The target is a family 3 adenylate cyclase from the Terrabacteria group, possibly just one domain of it.

Target sequence: MEEFDTKLNGIFYADWDVQDARVVPKTEDVKQYNGAKKLEATYLYADMADSTLLVKRFEPEMAARIVRSYLRIAVDCIRAKGGHIRSFDGDRVMGIFIGDRRRNDAVDAGLNISWVIEKALNPKLSTKLWNSKDKWTVSHRVGIDDGETFIVRGGARNNSDLVSIGDAPNIAAKLSGLRGERGSITITSRVYDYLFKKGIRI

Starting nanobody, numbered sequentially along the chain: DVQLVESGGGVVQPGGSLRLSCVASGYSLSYFEMGWYRQAPGKEREKVAHIDLLDDTYYADSAKGRFTISRDESKNTVYLQMNSLRPEDTAAYYCRAYSYSERKDYWGQGTLVTVSS

Backbone model:
Amino acid sequence: MEEFDTKLNGIFYADWDVQDARVVPKTEDVKQYNGAKKLEATYLYADMADSTLLVKRFEPEMAARIVRSYLRIAVDCIRAKGGHIRSFDGDRVMGIFIGDRRRNDAVDAGLNISWVIEKALNPKLSTKLWNSKDKWTVSHRVGIDDGETFIVRGGARNNSDLVSIGDAPNIAAKLSGLRGERGSITITSRVYDYLFKKGIRI
Amino acid sequence: DVQLVESGGGVVQPGGSLRLSCVASGYSLSYFEMGWYRQAPGKEREKVAHIDLLDDTYYADSAKGRFTISRDESKNTVYLQMNSLRPEDTAAYYCRAYSYSERKDYWGQGTLVTVSS
């Protein structure tokens, strides 16, 4: 108990060594404990819909192939627009975009994921399941927000990952989890207003 | 920025075997559809095998039962195991990586396979 409380007090009350960043940091770029990188970024979360039902409906191998194919598409589309893949959490992936076109690039990545699902993955899956008792159509939700964030190390001293702290990653994650909006790409007004002013509509 | 380098071609007698390798640099092959194509003299390039987004493998009729496509993600390499080779398998063999996100093919420079006595 006392050691745990001491570590928490160190985290909350120590002076932070905050550095500005122009690139997405790697784990070694951030000092453990109280180091941070400040980053202007657009966060995209892509989350496959109905993964719990998928696992109940199909054998584990088939469900895994479907999930993996979605993740491959999401990672490739994010990477192709210059996004940085940060994490996987089940059937969800987070991409980080930086630079002057980060908002455009994130939205383009989200739209491209949807396009590949519709034009490539779902037709292949439909053919594969033609004679199957159970059918499946992949859909997803994408949440996108932009803003200033802090990148810190999380976890124990010997087993830590980078964590994004700020409104943008939290709001993007929440938007990707919205119930009942299958197939949607949801963006905040601050992303929309930027795109509208540049003549880009969703 | 994906570069593909094939190797493993050569001269082999009918009935023999060869294993072709395609090593990629720049990106992980696990995120692309990977395939093998071939072009014999005076012929159009034709598909031999590929691995799709769902990890299913597909073969041309001329290759079924004799050729096996596989990948080793730890080596960022795609293989074509060719068994029971015939003179009509003589061709330049090309590795293909297809990115759906870019709608773009990446090709290797090819490796020559000659099947003759």

The complexes described here are computer models, and every binding outcome is a prediction drawn from them, not a measurement.

Round 1 makes the substitution D52K in CDR2, and the variant ranks far lower than the starting design. The binder's Asp52 only grazes the target's Lys124, and with lysine there is no reliable pose. Reversing the charge beside a target lysine may cause repulsion.

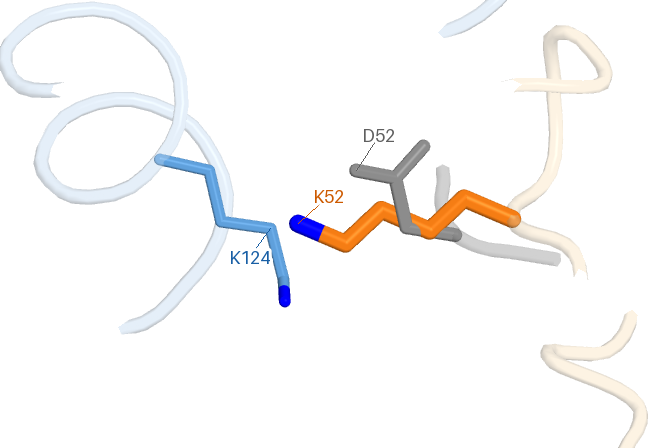
D52K near the target's Lys124, with the old side chain gray, the new one orange and target residues blue. The close-ups each come from a single predicted structure, whose polar contacts are dashed; the description keeps to bonds found in a majority of the models.

Round 2 tries Y27P in CDR1, which also ranks far below the start. The binder's Tyr27 rests against the target's Arg79, whereas the proline variant cannot be placed with confidence. Proline removes the aromatic face and restricts the backbone, and either could matter.

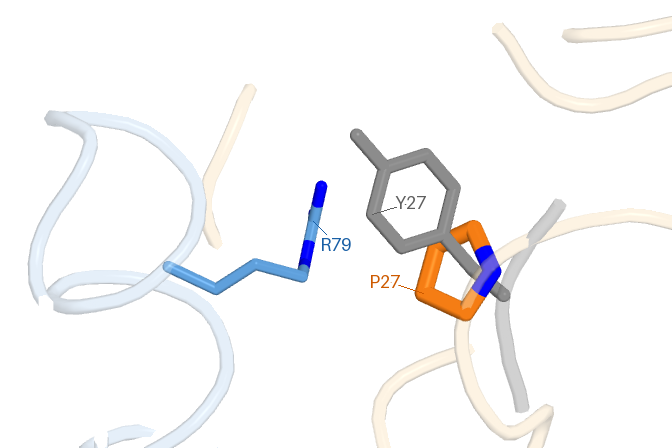
Y27P, shown with the target's Arg79.

In round 3, the CDR1 substitution Y31N ranks lower than the start. The binder's Tyr31 lies across Arg72, Val75 and Asp76 on a target helix. Asn31 holds no lasting contact and the pose changes, suggesting that a small amide cannot replace the broad ring.

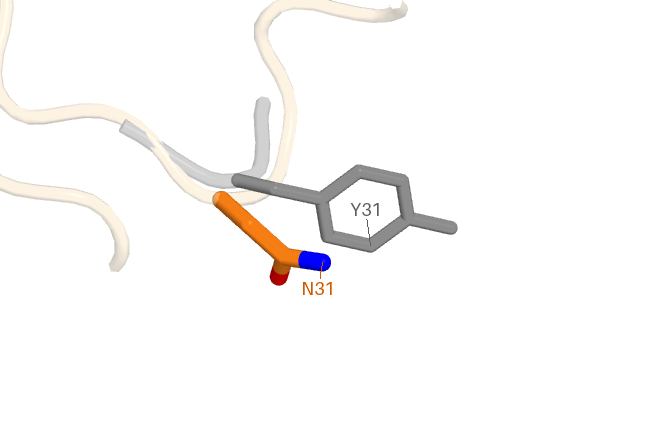
The Y31N site, with the old binder laid onto the new pose.

D55S, in CDR2, comes in round 4 and ranks far lower. The binder's Asp55 forms salt bridges with the target's Arg68 and Arg72, while serine leaves the pose uncertain. This basic patch probably needs a negative partner, which a neutral hydroxyl cannot supply.

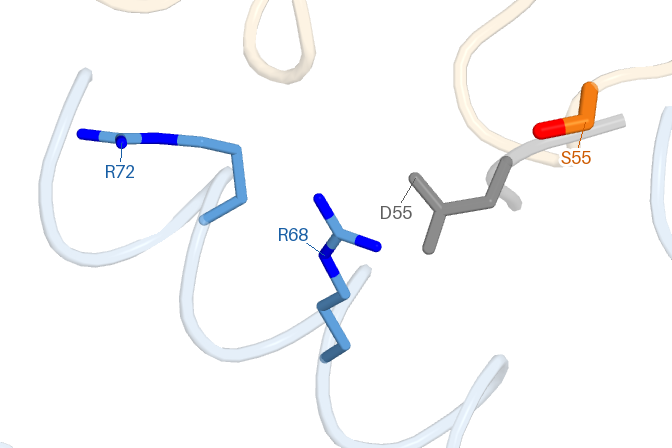
D55S beside the target's Arg68 and Arg72.

Round 5 brings S101P in CDR3, and the ranking falls far below the start. The binder's Ser101 hydrogen-bonds to the target's Asp76, sits against Asp76 and Cys77, and bonds through its backbone to Asn112. No dependable pose emerges with proline, which lacks a backbone NH and may distort the loop.

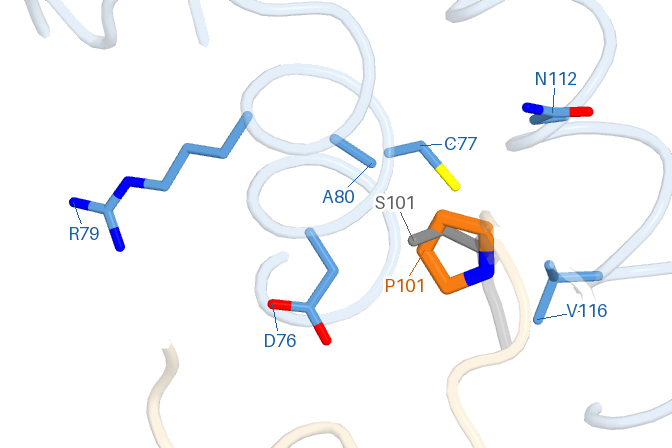
S101P among the target's Asp76, Cys77, Arg79, Ala80, Asn112 and Val116.

Round 6 combines S101A and E102L in CDR3. The pair ranks higher and is carried forward as the best design so far. Ala101 gives up serine's hydrogen bond to the target's Asp76 but keeps the packing and the backbone bond to Asn112, so the hydroxyl appears dispensable. Leu102 settles against the target's Ala80, which Glu102 only brushed, and a nonpolar side chain plausibly suits that methyl group better. The binder's Leu53 also moves its backbone bond from the target's Arg72 to Ser69 and gains packing on Ala120 and Lys124. Neither substitution can be credited alone.

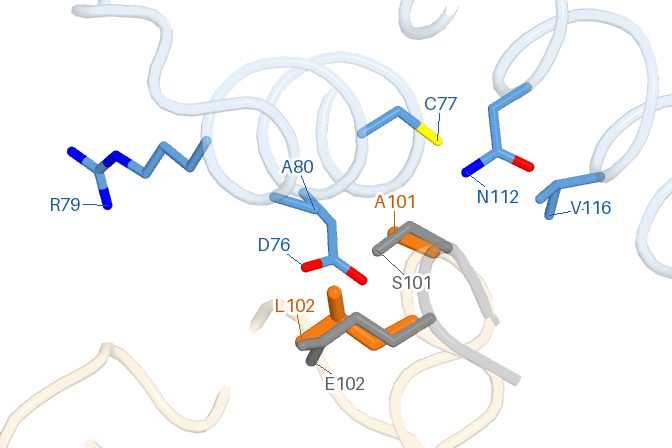
S101A and E102L with the target's Asp76, Cys77, Arg79, Ala80, Asn112 and Val116.

With S28E in CDR1, round 7 ranks about level with the best design so far, which stays in place. The binder's Ser28 has no stable contact, and Glu28 only skims the target's Arg79. Opposite charges that scarcely meet seem to add little.

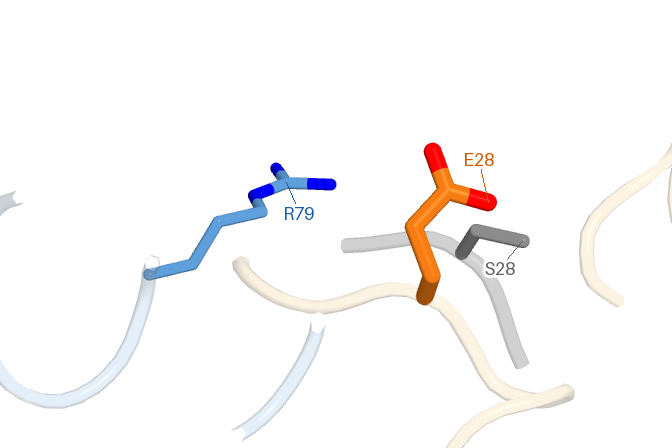
S28E near the target's Arg79.

Round 8 pairs D52Q in CDR2 with R103K in CDR3 and ranks far lower. The binder loses the acid near the target's Lys124, along with Arg103, which hydrogen-bonds to the target's Asn112 and lies against Trp115. Lysine keeps the charge but lacks arginine's flat guanidinium group. The pose is unreliable, and either change could be responsible.

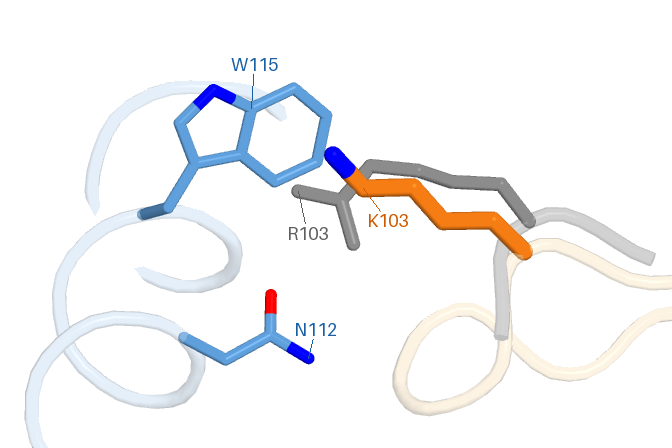
R103K with the target's Asn112 and Trp115.

S30R in CDR1 and R103H in CDR3 make up round 9, which ranks far lower too. The binder's Ser30 bonds through its backbone to the target's Arg72, so arginine there could bring like charges together. Histidine may be too short to take over Arg103's contacts. Without a trustworthy pose, both ideas remain conjecture.

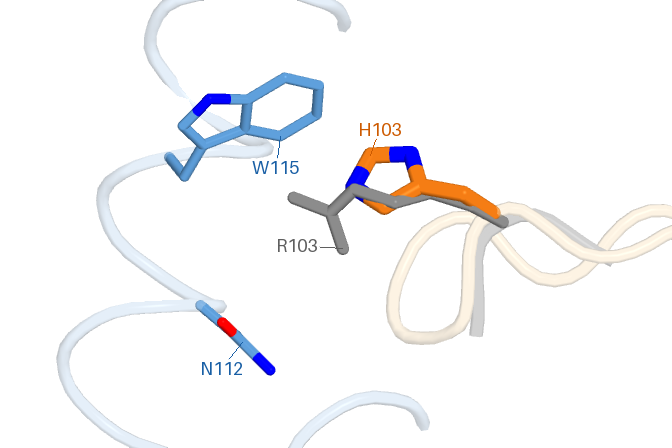
R103H beside the target's Asn112 and Trp115.

Round 10 tests Y31R, and the result ranks lower. Arg31 still leans on the target's Arg72, but loses tyrosine's packing on Val75 and Asp76 and puts a positive charge near Arg79. The binder's Tyr27 and Ser99 also lose their hydrogen bonds to Asp76. As with asparagine, losing the ring's coverage may be the cost, here compounded by repulsion.

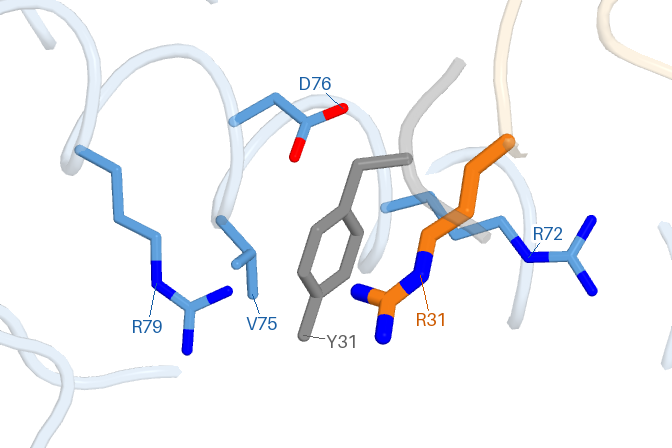
Y31R with the target's Arg72, Val75, Asp76 and Arg79.

In round 11, L53P in CDR2 and L102Y in CDR3 together rank far lower. The binder's Leu53 had bonded through its backbone to the target's Ser69 and packed against Ala120 and Lys124, while Leu102 covered Ala80. The variant has no convincing pose. Proline could disturb CDR2, or tyrosine could be too bulky beside Ala80.

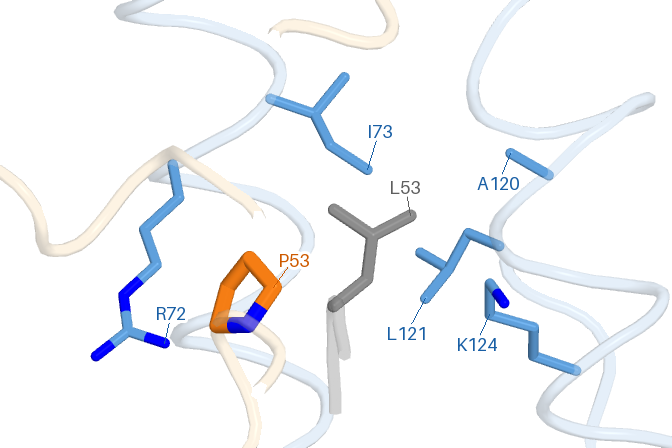
L53P with the target's Arg72, Ile73, Ala120, Leu121 and Lys124.

Round 12 makes R103I alone and ranks below the best design so far. Ile103 keeps neither the hydrogen bond to the target's Asn112 nor the packing on Trp115, and the binder's Leu53 loses its contacts with Ser69, Ala120 and Lys124. Arginine's reach and flat polar tip seem useful here, consistent with the lysine and histidine variants.

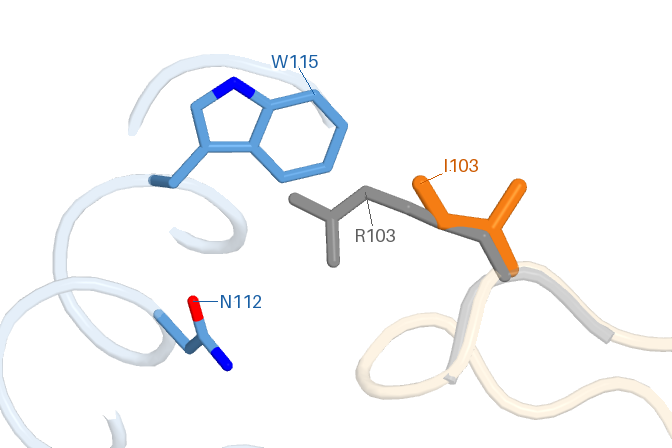
R103I near the target's Asn112 and Trp115.

The CDR3 substitution S99N ranks far lower in round 13. The binder's Ser99 hydrogen-bonds to the target's Asp76, but Asn99 makes no persistent contact, and the binder's Leu53 comes off Ala120. Asparagine can donate hydrogen bonds too, so the problem is probably size or geometry.

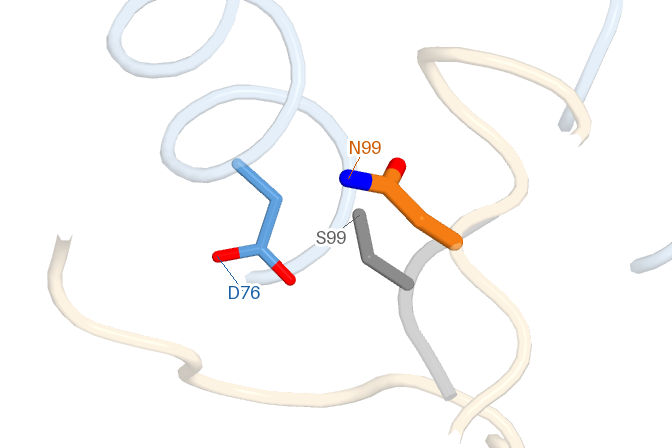
S99N with the target's Asp76.

Round 14 joins L29Y and M34V in CDR1. This variant ranks higher and becomes the best design so far. The binder's Leu29 had no regular contact, and Tyr29 lightly touches the target's Asp76 and Arg79. Neither methionine nor valine at binder position 34 engages the target, though the binder's Tyr27 gains packing on Ala80. These small changes do not clearly explain the gain or assign it to either substitution.

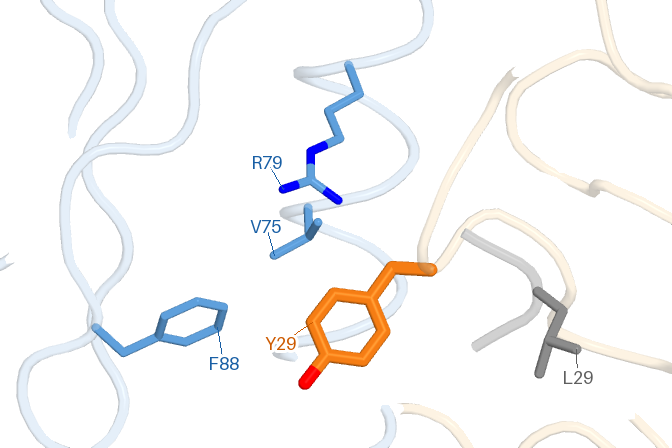
L29Y with the target's Val75, Arg79 and Phe88.

F32P, in CDR1, ranks higher in round 15 and is kept in the best design so far. The binder's Phe32 lay against the target's Arg72, Ile73 and Asp76, whereas Pro32 retains only Asp76. Elsewhere in the loop, Tyr27 trades the target's Ala80 for Val75, Ser28 reaches Ile85 on a target strand, and Tyr29 gains Leu71, now lying against Arg72, Val75 and Phe88 as well. The binder's Leu53 loses its Ser69 bond and Ala120 packing. Proline may favor a loop shape that brings its neighbors onto this largely hydrophobic surface.

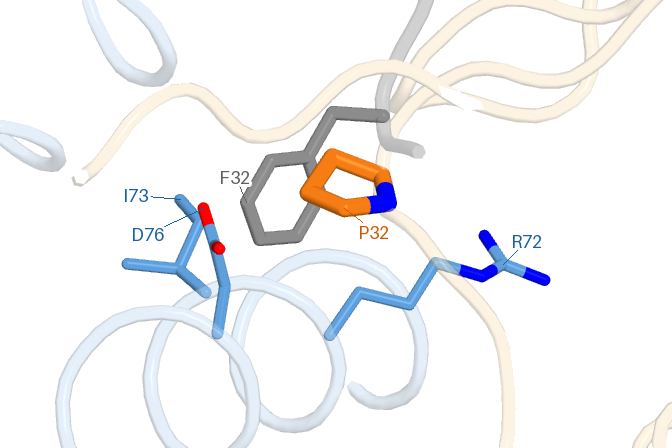
F32P with the target's Arg72, Ile73 and Asp76.

Round 16 introduces Y31W in CDR1 and L54Y in CDR2, and the combination ranks lower. Binder position 31 now only glances off the target's Arg72, with either ring. Tyr54 keeps leucine's backbone bond to the target's Arg65 and its packing on Leu121, Lys124, Leu125 and Lys128, adding Ile66, Ser69 and a hydrogen bond to the Leu121 backbone. Despite these and other gains, the binder's Tyr27, Ser28 and Tyr29 lose Val75, Ile85 and Leu71, respectively. The CDR1 losses may outweigh the additions, though which substitution causes them is unclear.

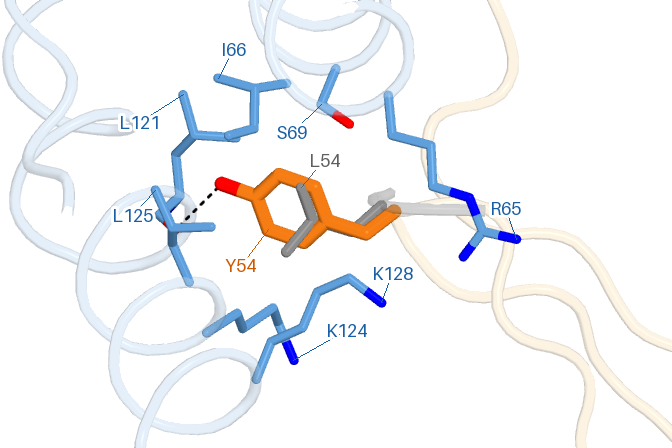
L54Y with the target's Arg65, Ile66, Ser69, Leu121, Lys124, Leu125 and Lys128.

Y29L and Y31V, both in CDR1, rank lower in round 17. Leu29 holds none of tyrosine's contacts with the target's Leu71, Arg72, Val75 and Phe88, while Val31, like Tyr31, scarcely meets Arg72. The binder's Ala101 regains a backbone bond to Asn112, but Tyr27 leaves Val75 and Arg79, and Ser28 leaves Ile85. The ring at position 29 likely anchors this loop, although the valine could contribute to the drop.

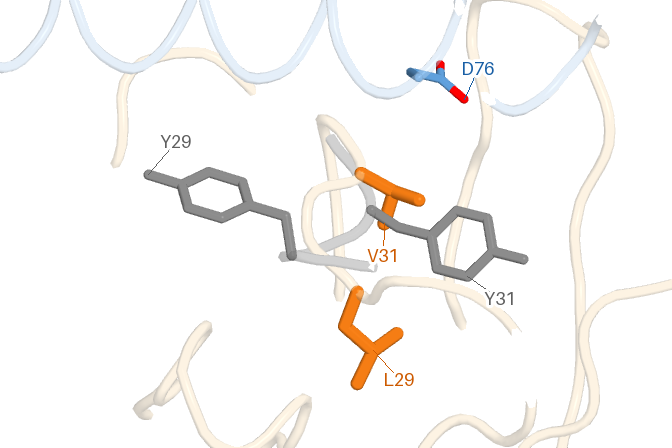
Y29L and Y31V with the target's Asp76.

Round 18 couples S28Q in CDR1 with L53T in CDR2. The ranking is essentially unchanged, and the pair is not adopted. Gln28 touches the target's Ile85 just as serine does. Thr53 keeps leucine's backbone bond to the target's Arg72 and its packing on Ser69, but gives up packing on Arg72, Ile73, Leu121 and Lys124. New contacts elsewhere, including the binder's Pro32 with Arg72 and Leu54 with Ile66, may compensate.

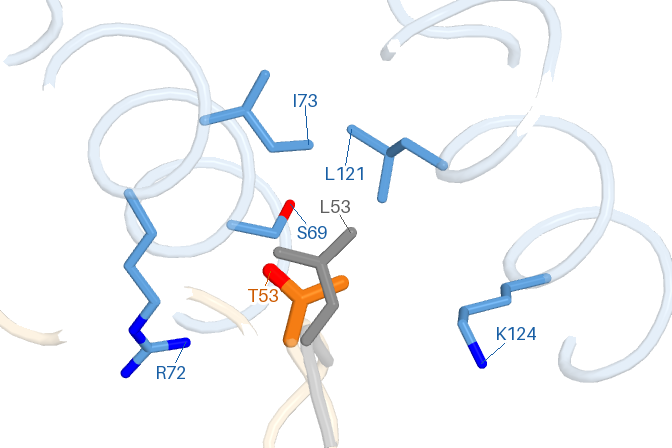
L53T with the target's Ser69, Arg72, Ile73, Leu121 and Lys124.

The best design overall comes from round 15 and carries L29Y, F32P, M34V, S101A and E102L. It ranks far higher than the start in predicted binding, and its modeled interface is confident.

Final sequence: DVQLVESGGGVVQPGGSLRLSCVASGYSYSYPEVGWYRQAPGKEREKVAHIDLLDDTYYADSAKGRFTISRDESKNTVYLQMNSLRPEDTAAYYCRAYSYALRKDYWGQGTLVTVSS

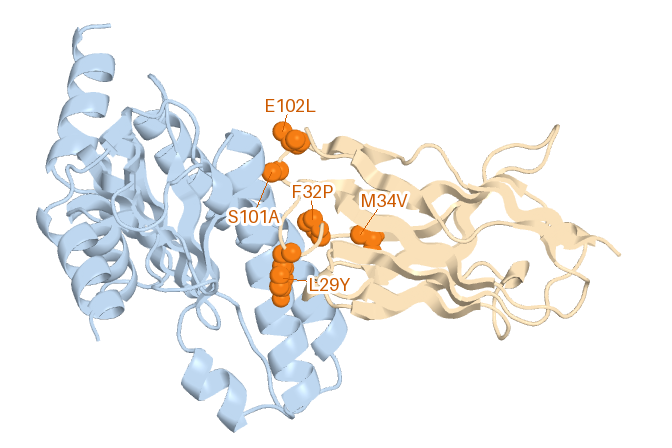
The whole final complex, with the target pale blue, the binder pale orange and the side chains that differ from the start as orange spheres.

Against this target, the predictions favor acidic binder residues facing its basic ones: Asp55 at Arg68 and Arg72, with the untested Asp56 at Arg65 and Lys128, Glu33 at Lys124, and framework Glu73 at Arg72. They also favor aromatic rings in CDR1, with Tyr27 on the target's Val75 and Arg79 and Tyr29 on Leu71, Arg72, Val75 and Phe88, apparently positioned by Pro32. In CDR2, Leu53 and Leu54 cover the helical surface around the target's Leu121 and Lys124, though a variant with threonine at 53 holds its rank. In CDR3, the preferred arrangement is a small hydroxyl at 99 for the target's Asp76, a small residue at 101 against Asp76 and Cys77, and leucine at 102 on Ala80. Binder position 28 looks tolerant.

The predictions argue against positive charge at binder positions 31 and 52, removing the acid at 55, asparagine at 99, and proline at 27 or 101, with proline at 53 also suspect. Tyr31 and Arg103 are best retained, since every variant replacing them ranks lower, even though neither is a main contact in the final model.